Mutating a minibinder against a bacterial DUF2019 domain-containing protein

Target sequence: MKRVKLRNLSVEQLVQLFADLSVQQDMAMMAMLQGDINKLYWKIEAVEDELKARPGDQRSALLPLYNHKNMQVRLKAAHATLALQPQTARAQLEAIAASGWQPQAGDAGMSLLSLDRGIYKPK

Starting binder: DEDKEFIKFIEESSEEMKKIIKEYLKKSKNKERKKKLLKFYAVNEKFLDIIVKASDDDDLDDGLVDFLLYMARQFFSLVYLFLTNDDEK

Computed backbone of the complex, before any changes:
């Protein structure tokens, strides 16, 4: 299996990888494969960290994913952009929570609660 | 205190989940789904224990806190989905 170093990928390639990994995580959640869910969490985090490390913080490139067809992609993009655009990302979490699409609606609702209580501090 | 609010949030969420599970166990006649639910609950209890122990440690890493919050949200949401997507009524 060929491993691609994240620092060698363009911002556009990182955005596509973020979306692909998020779709894979959605599938792992539907299959209830906790090990895969956790591995994908850290792989997605690594992509976010690489985007953050790029000049000007390139996590803003994830904003168009708010309109992705897959709800997990939408949810992960909202979480990844909370520090950059708090009001926009919060509105997206509210929309996902109101959608009723499980499990993402429940996840978004708990995120909003944790934000309101000061437990979750996006950086 | 952020650590106290973190624990309170997790405990409240877990208590709501316990109520939902308890009601399902009383009403459901599906032995296989009951077994699956109890396994998920046992994993959740271990997860809660990890969170409580982590919050007692003054050296909480932000990345670990974020991961544990994600784990809590993901566990509770998947248990809820499991309980609501099988029409047992």
């Amino acid at each position: 299996m060929k491993r691609v170093k994240l620092r060698n990928l363009s911002v556009e390639q990182l955005v596509q990888l973020f979306a692909d990994l998020s779709v894979q995580q959605d599938m792992a959640m539907m299959a209830m494969l906790q090990g895969d869910i956790n591995k994908l969490y850290w792989k997605i985090e690594a992509v976010e960290d690489e985007l953050k490390a790029r000049p000007g913080d390139q996590r803003s490139a994830l904003l168009p994913l708010y309109n992705h067809k897959n709800m997990q992609v939408r949810l992960k993009a909202a979480h990844a952009t909370l520090a950059l655009q708090p009001q926009t990302a919060r509105a997206q979490l509210e929309a996902i929570a109101a959608s009723g699409w499980q499990p993402q609606a429940g996840d978004a609702g708990m995120s909003l609660l944790s934000l309101d209580r000061g437990i979750y501090k996006p950086k | 205190d952020e650590d106290k609010e973190f624990i309170k949030f997790i405990e409240e969420s877990s208590e709501e989940m316990k109520k939902i599970i308890k009601e399902y166990l009383k009403k459901s006649k599906n032995k296989e789904r009951k077994k699956k639910l109890l396994k998920f609950y046992a994993v959740n209890e271990k997860f809660l224990d990890i969170i409580v122990k982590a919050s007692d440690d003054d050296d909480l890493d932000d990345g670990l806190v974020d991961f544990l919050l994600y784990m809590a949200r993901q566990f509770f949401s998947l248990v809820y989905l499991f309980l609501t997507n099988d029409d047992e009524k």

Nothing was assayed; all structures and effects on binding were predicted by a model.

1. The first variant carried Y80N and F82V in binder helix 3, where Y80 had rested against target Q102 and F82 against target M32. The pair was worth noting because it did not appreciably move predicted binding, and the starting design remained the current lead. N80 and V82 kept the same partners, suggesting that neither site needed an aromatic ring.

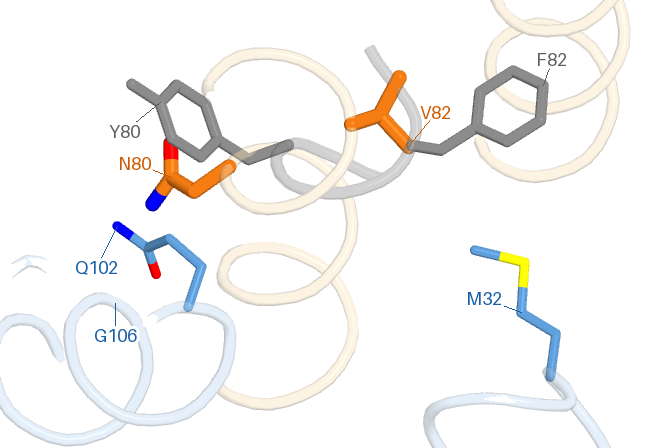
Y80N and F82V with target M32, Q102 and G106, showing old side chains in gray, new ones in orange and target residues in blue. The close-ups each come from a single predicted structure, whose polar contacts are dashed; some don't hold up in repeat predictions, and the text doesn't count them.

2. S77E was combined with F82V. In helix 3, S77 had lain against target P103 and hydrogen-bonded to the backbone of target D107, while F82 touched target M32. Relative to the current lead, the predicted interaction was far weaker, and the variant was dropped. The model could not place it reliably. Since F82V had been tolerated in variant 1, S77E was the likelier cause: it would push a longer, negatively charged side chain toward the acidic D107.

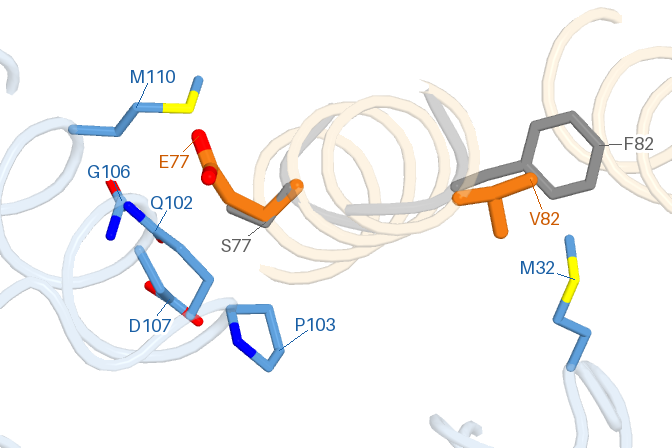
S77E and F82V with target M32, Q102, P103, G106, D107 and M110.

3. F76Y and L78M changed helix 3 residues that had contacted target M110 and target M29 and P103, respectively. With both in place, the binder was predicted to outbind the current lead, and replaced it. Y76 and M78 retained those partners. Binder S77 traded its backbone hydrogen bond for packing against target G106 and D107, and binder T84 reached target Q102. The helix may have settled more snugly, though neither mutation could be credited alone.

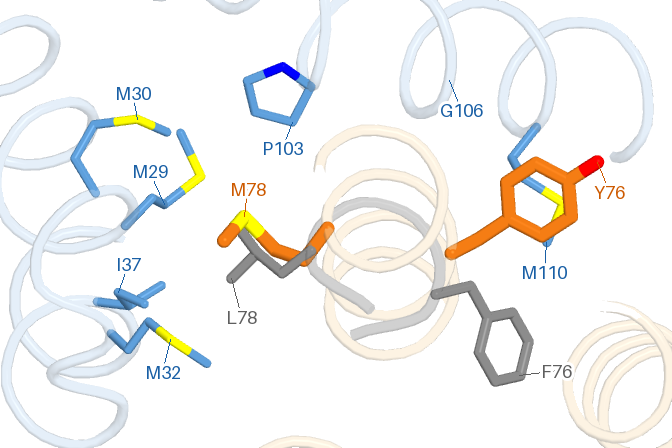
L78M and F76Y with target M29, M30, M32, I37, P103, G106 and M110.

4. E5I was paired with Y70L. E5, in helix 1, had only grazed target I119; Y70, in helix 3, had hydrogen-bonded to target Q25 and packed against I37 and Y41. The mutations seemed to hurt predicted binding badly and were discarded. No dependable binding arrangement emerged. Leucine may have filled the space of the flat ring poorly, but E5I could also have contributed.

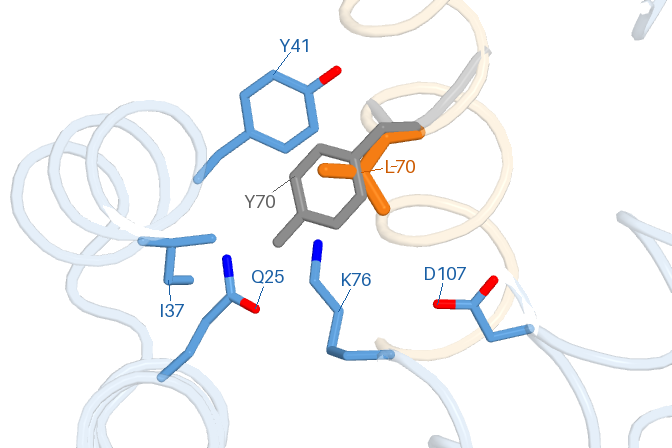
Y70L with target Q25, I37, Y41, K76 and D107.

5. R73H replaced a helix 3 arginine that had lain along target D107, M110 and S111, with a salt bridge to D107 and a hydrogen bond to S111. Following the mutation, the modelled complex showed impaired binding, so the lead stood. H73 still touched target M110 and hydrogen-bonded to S111 and now S114, but lost D107. The site probably suited arginine's long reach and broad, charged tip, which histidine could not reproduce.

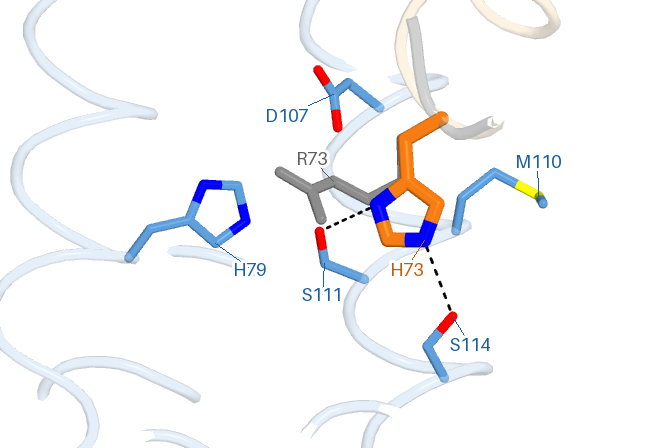
R73H with target H79, D107, M110, S111 and S114.

6. F6I altered a helix 1 residue that had leaned on target I119. The predicted effect on affinity was beneficial, and this variant became the current lead. I6 still met I119, and binder F75 gained contact with target Q34. A compact, branched side chain may have nested better against the target isoleucine, although the contacts offered little explanation.

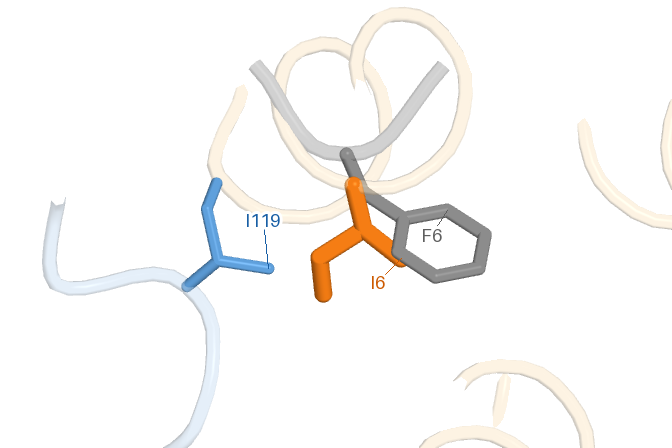
F6I with target I119.

7. Y70W and R73Q were made together in helix 3. Y70 had engaged target Q25, I37 and Y41, and R73 target D107, M110 and S111. The pair was notable for severely impairing predicted binding, and was not kept. W70 packed against the same residues without the hydrogen bond. Q73 touched target M110 and hydrogen-bonded to S114, but lost D107 and S111. Removing arginine was a plausible cause, given variant 5, and the bulkier ring may have added to the cost.

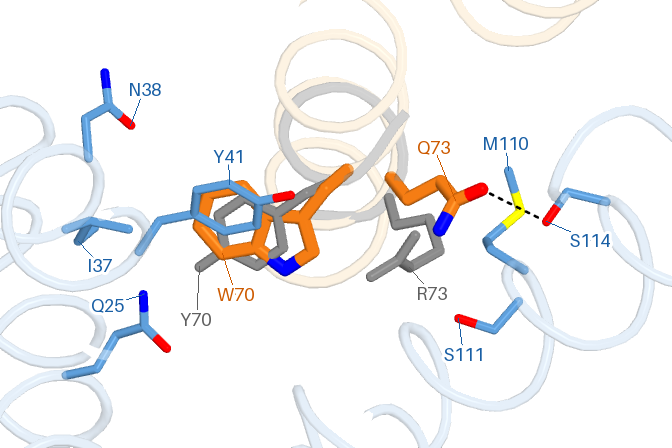
Y70W and R73Q with target Q25, I37, N38, Y41, M110, S111 and S114.

8. F9L was combined with F40L. F9, in helix 1, had sat among target M110, L113, S114, R117 and I119; F40, in helix 2, had touched target M32. The modelled interaction was much weaker than that of the current lead, which was retained. Neither leucine held a consistent contact, and the binder shifted, bringing its S14 and M17 onto the target while its E2 lost a salt bridge to target K121. The broad reach of F9 suggested an anchor that leucine was too small to replace, though the mutations were not separated.

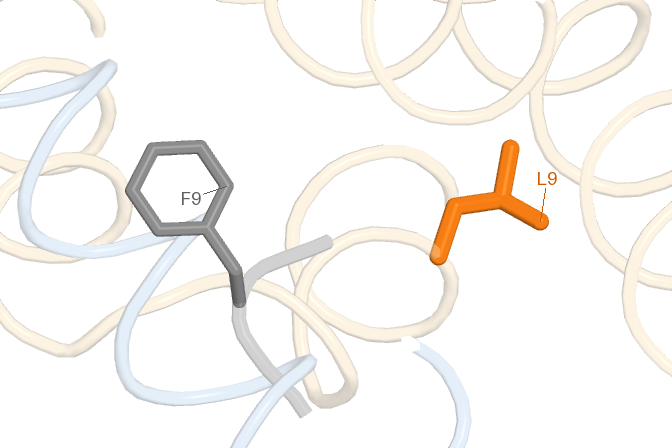
F9L, with the lead superimposed on the variant's pose and no target residues drawn.

9. E5I returned, this time with Y70K. E5 had brushed target I119, and Y70 had contacted target Q25, I37 and Y41. With these mutations, the binder was predicted to underperform the current lead by a wide margin, and was set aside. Again its placement was unreliable. A charged lysine would be a poor substitute for a ring against I37 and Y41, but E5I, shared with variant 4, remained an alternative explanation.

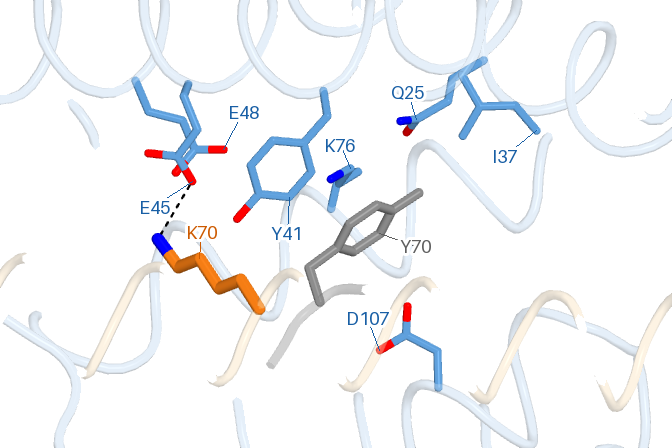
Y70K with target Q25, I37, Y41, E45, E48, K76 and D107.

10. G63K added a side chain in helix 3, where glycine had scarcely reached target W42. It seemed not to matter for predicted binding and was not carried forward. K63 packed against W42 and formed salt bridges with target E45 and D49, while binder Y80 lost target Q102. Charge pairs at the edge of an interface often gain little over their interactions with water, which may have applied here.

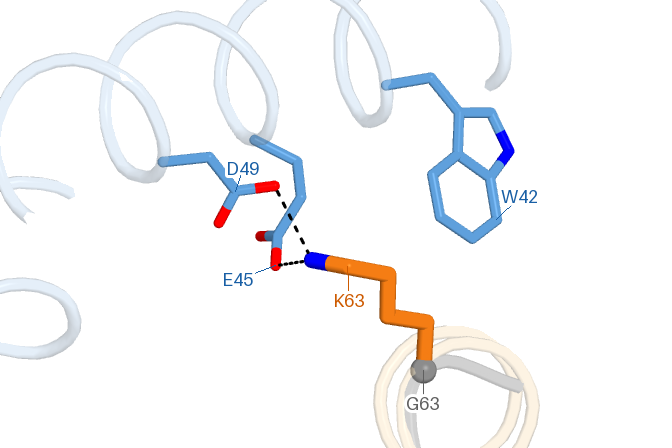
G63K with target W42, E45 and D49.

11. Q74M replaced a helix 3 glutamine that had hydrogen-bonded to target Q34 and rested on I37. Following the change, the complex showed poorer computed binding, leaving the lead in place. M74 touched target M29 and I37, but the hydrogen bond disappeared, as did the contact between binder F75 and target Q34. Extra hydrophobic packing apparently did not make up for a well-placed amide.

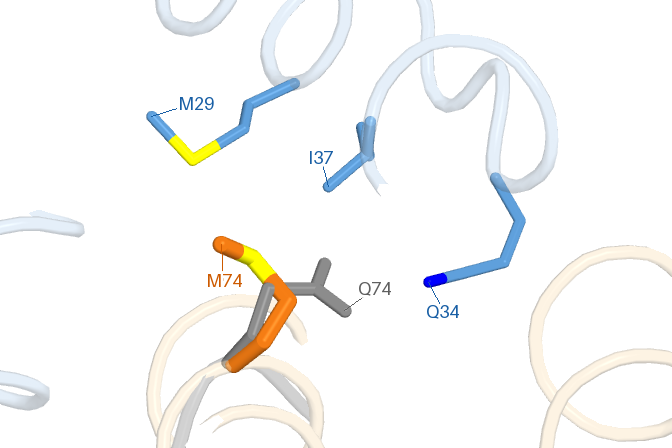
Q74M with target M29, Q34 and I37.

12. L69V and Y80T shortened helix 3 residues that had contacted target I119 and Y120, and target Q102, respectively. Essentially no effect on affinity was expected, and the lead was unchanged. V69 kept I119 but lost Y120, while T80 added a hydrogen bond to Q102. Gains and losses may have cancelled, or both sites may simply have been tolerant.

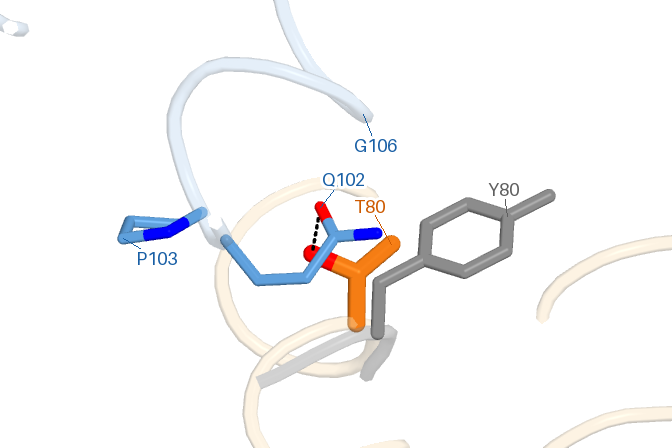
Y80T with target Q102, P103 and G106.

13. E5W, in helix 1, was paired with T84H, in helix 3. The old residues had made only glancing contact with target I119 and Q102, respectively. The variant was of interest because it sharply impaired predicted binding, and it was not adopted. W5 lay on target R117 and I119, H84 found no lasting partner, and binder F9 lost target S114, R117 and I119. Tryptophan may have crowded F9 out of its site, although a role for T84H could not be excluded.

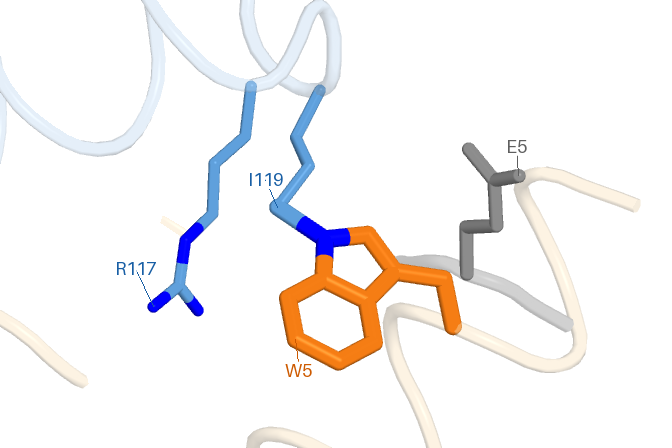
E5W with target R117 and I119.

14. S77T came with K89Q. S77 had packed against target P103, G106 and D107, while K89, at the binder's C-terminus, had just brushed target M30. Relative to the current lead, the predicted interaction was weaker, so neither mutation was kept. T77 retained the same neighbours, and Q89 had no stable contact. An extra methyl group may have been awkward so close to the target helix, consistent with variant 2, but the contacts did not establish this.

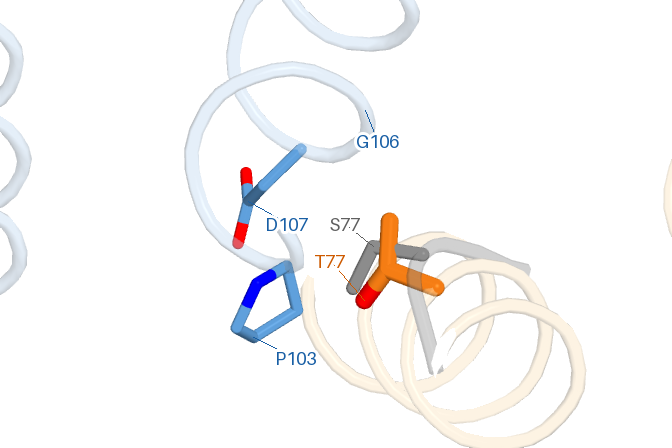
S77T with target P103, G106 and D107.

15. D62K and Q74N were introduced in helix 3. D62 had formed a salt bridge with target K123, and Q74 had hydrogen-bonded to target Q34 and touched I37. With both present, the binder appeared in the model to fall short of the current lead, and was dropped. K62 lay against K123, placing like charges together, while N74 only skimmed target M29, Q34 and I37. Either the charge reversal or the shortened amide could have been responsible.

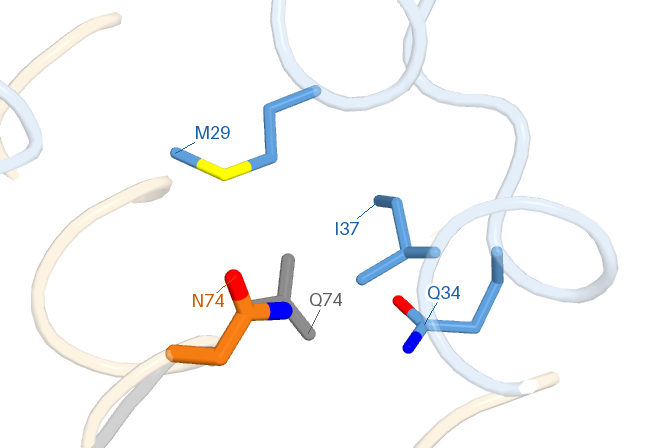
Q74N with target M29, Q34 and I37.

16. R73K was combined with K89I. R73 had engaged target D107, M110 and S111, and the terminal K89 had grazed target M30. The pair seemed to hurt predicted binding greatly, and the lead stood. K73 preserved the salt bridge to D107 and the hydrogen bond to S111, while I89 made no persistent contact. Binder M71 and F75 lost target N38 and Q34, respectively. These changes hardly explained so large a drop; arginine's shape may have mattered beyond its charge, or K89I may have contributed.

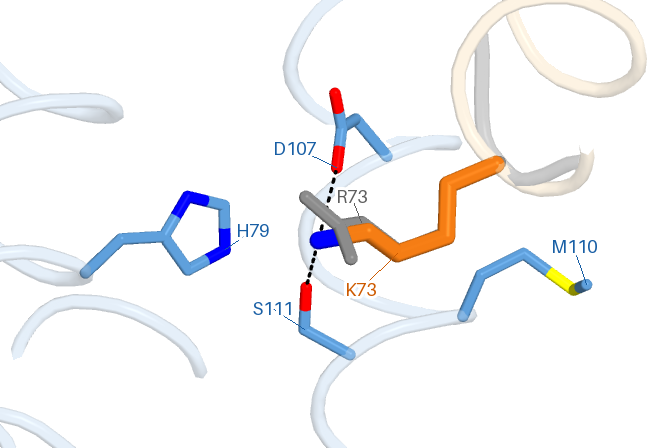
R73K with target H79, D107, M110 and S111.

17. F40L was tried with Y70F. F40, in helix 2, had touched target M32; Y70, in helix 3, had hydrogen-bonded to target Q25 and packed against I37 and Y41. Following these mutations, the complex showed improved predicted binding, and the variant became the current lead. L40 kept M32, and F70 packed against Q25, I37 and Y41 without the hydrogen bond. Binder K39 and V43 gained target M32 and Q34, respectively. The ring at 70 thus seemed more important than its hydroxyl, and the smaller L40 may have let helix 2 approach, though the credit could not be divided. The result also pointed to F9L as the likelier problem in variant 8.

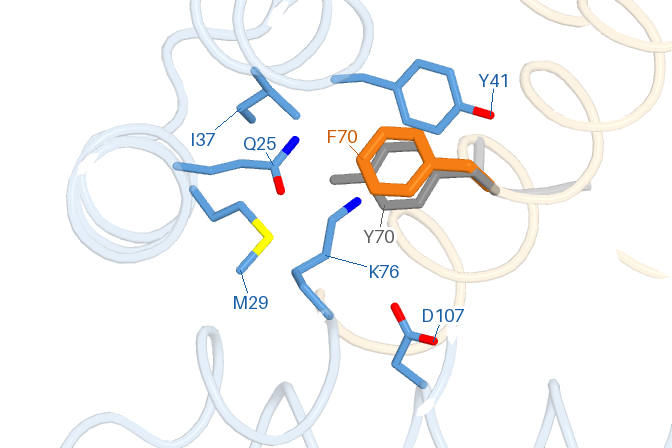
Y70F with target Q25, M29, I37, Y41, K76 and D107.

18. V43Y enlarged a helix 2 residue that had rested against target Q34. The expected effect on affinity was negligible, so valine stayed. Y43 kept Q34 and added a hydrogen bond to the backbone of target M32, which may merely have replaced one made by water.

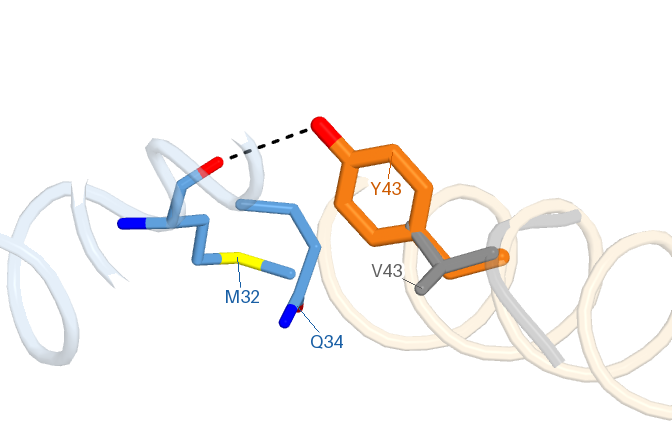
V43Y with target M32 and Q34.

19. L81H changed a helix 3 leucine that had sat among target M30, Q102 and P103. The mutation merited attention because it impaired predicted binding, and it was not retained. H81 touched the same residues, so the cost probably came from placing a polar ring against nonpolar methionine and proline.

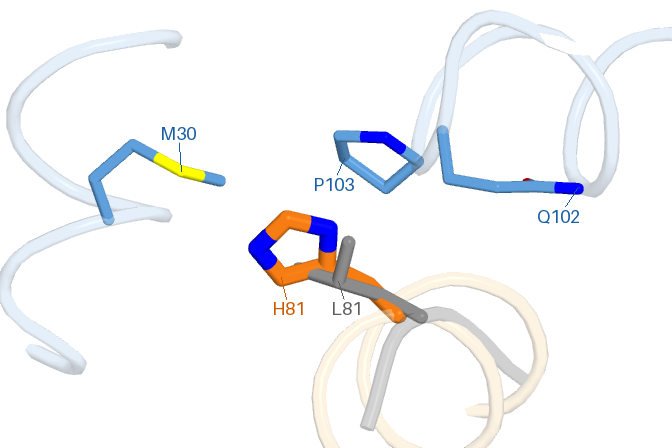
L81H with target M30, Q102 and P103.

The best design overall was variant 17, carrying F6I, F40L, Y70F, F76Y and L78M. It was predicted to bind far better than the starting design, with a confidently modelled interface.

Final binder: DEDKEIIKFIEESSEEMKKIIKEYLKKSKNKERKKKLLKLYAVNEKFLDIIVKASDDDDLDDGLVDFLLFMARQFYSMVYLFLTNDDEK

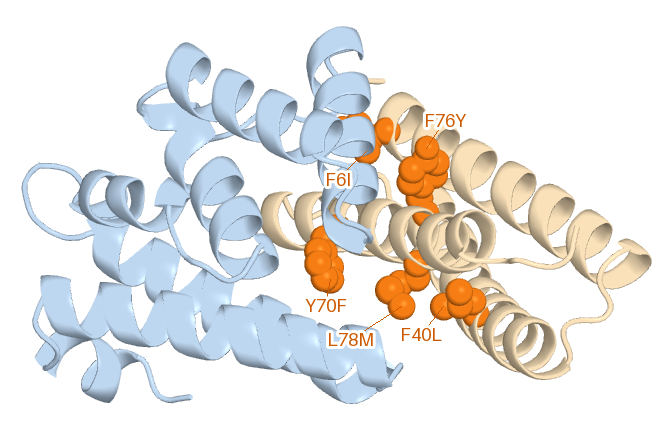
The whole final complex, with the target in pale blue, the binder in pale orange and side chains that differ from the start as orange spheres.

The predictions favored an interface carried by binder helix 3. Its preferred polar residues were R73 against target D107 and S111, Q74 against target Q34, and a small S77 against target P103, G106 and D107. Around these, the model favored a phenyl ring at binder position 70 on target I37 and Y41, Y76 on target M110, and nonpolar M78 and L81 on the patch formed by target M29, M30 and P103. Binder F67 also packed against target N38, Y41 and W42, but was never varied. In helix 1, the favored residues were the aromatic F9 beside target M110, L113 and I119, and the aliphatic I6 on I119. In helix 2, leucine sufficed at position 40 against target M32.

The predictions argued against replacing binder R73 or Q74, enlarging S77, shrinking F9 or making L81 polar. Variants with a hydrophobic residue at 5, lysine at 62, or leucine, lysine or tryptophan at 70 also fared poorly, although these mutations, like those at 9 and 77, were only tested in pairs. Binder positions 43, 63, 80 and 82 appeared tolerant, and extra hydrogen bonds or salt bridges at the edges brought no clear predicted gain.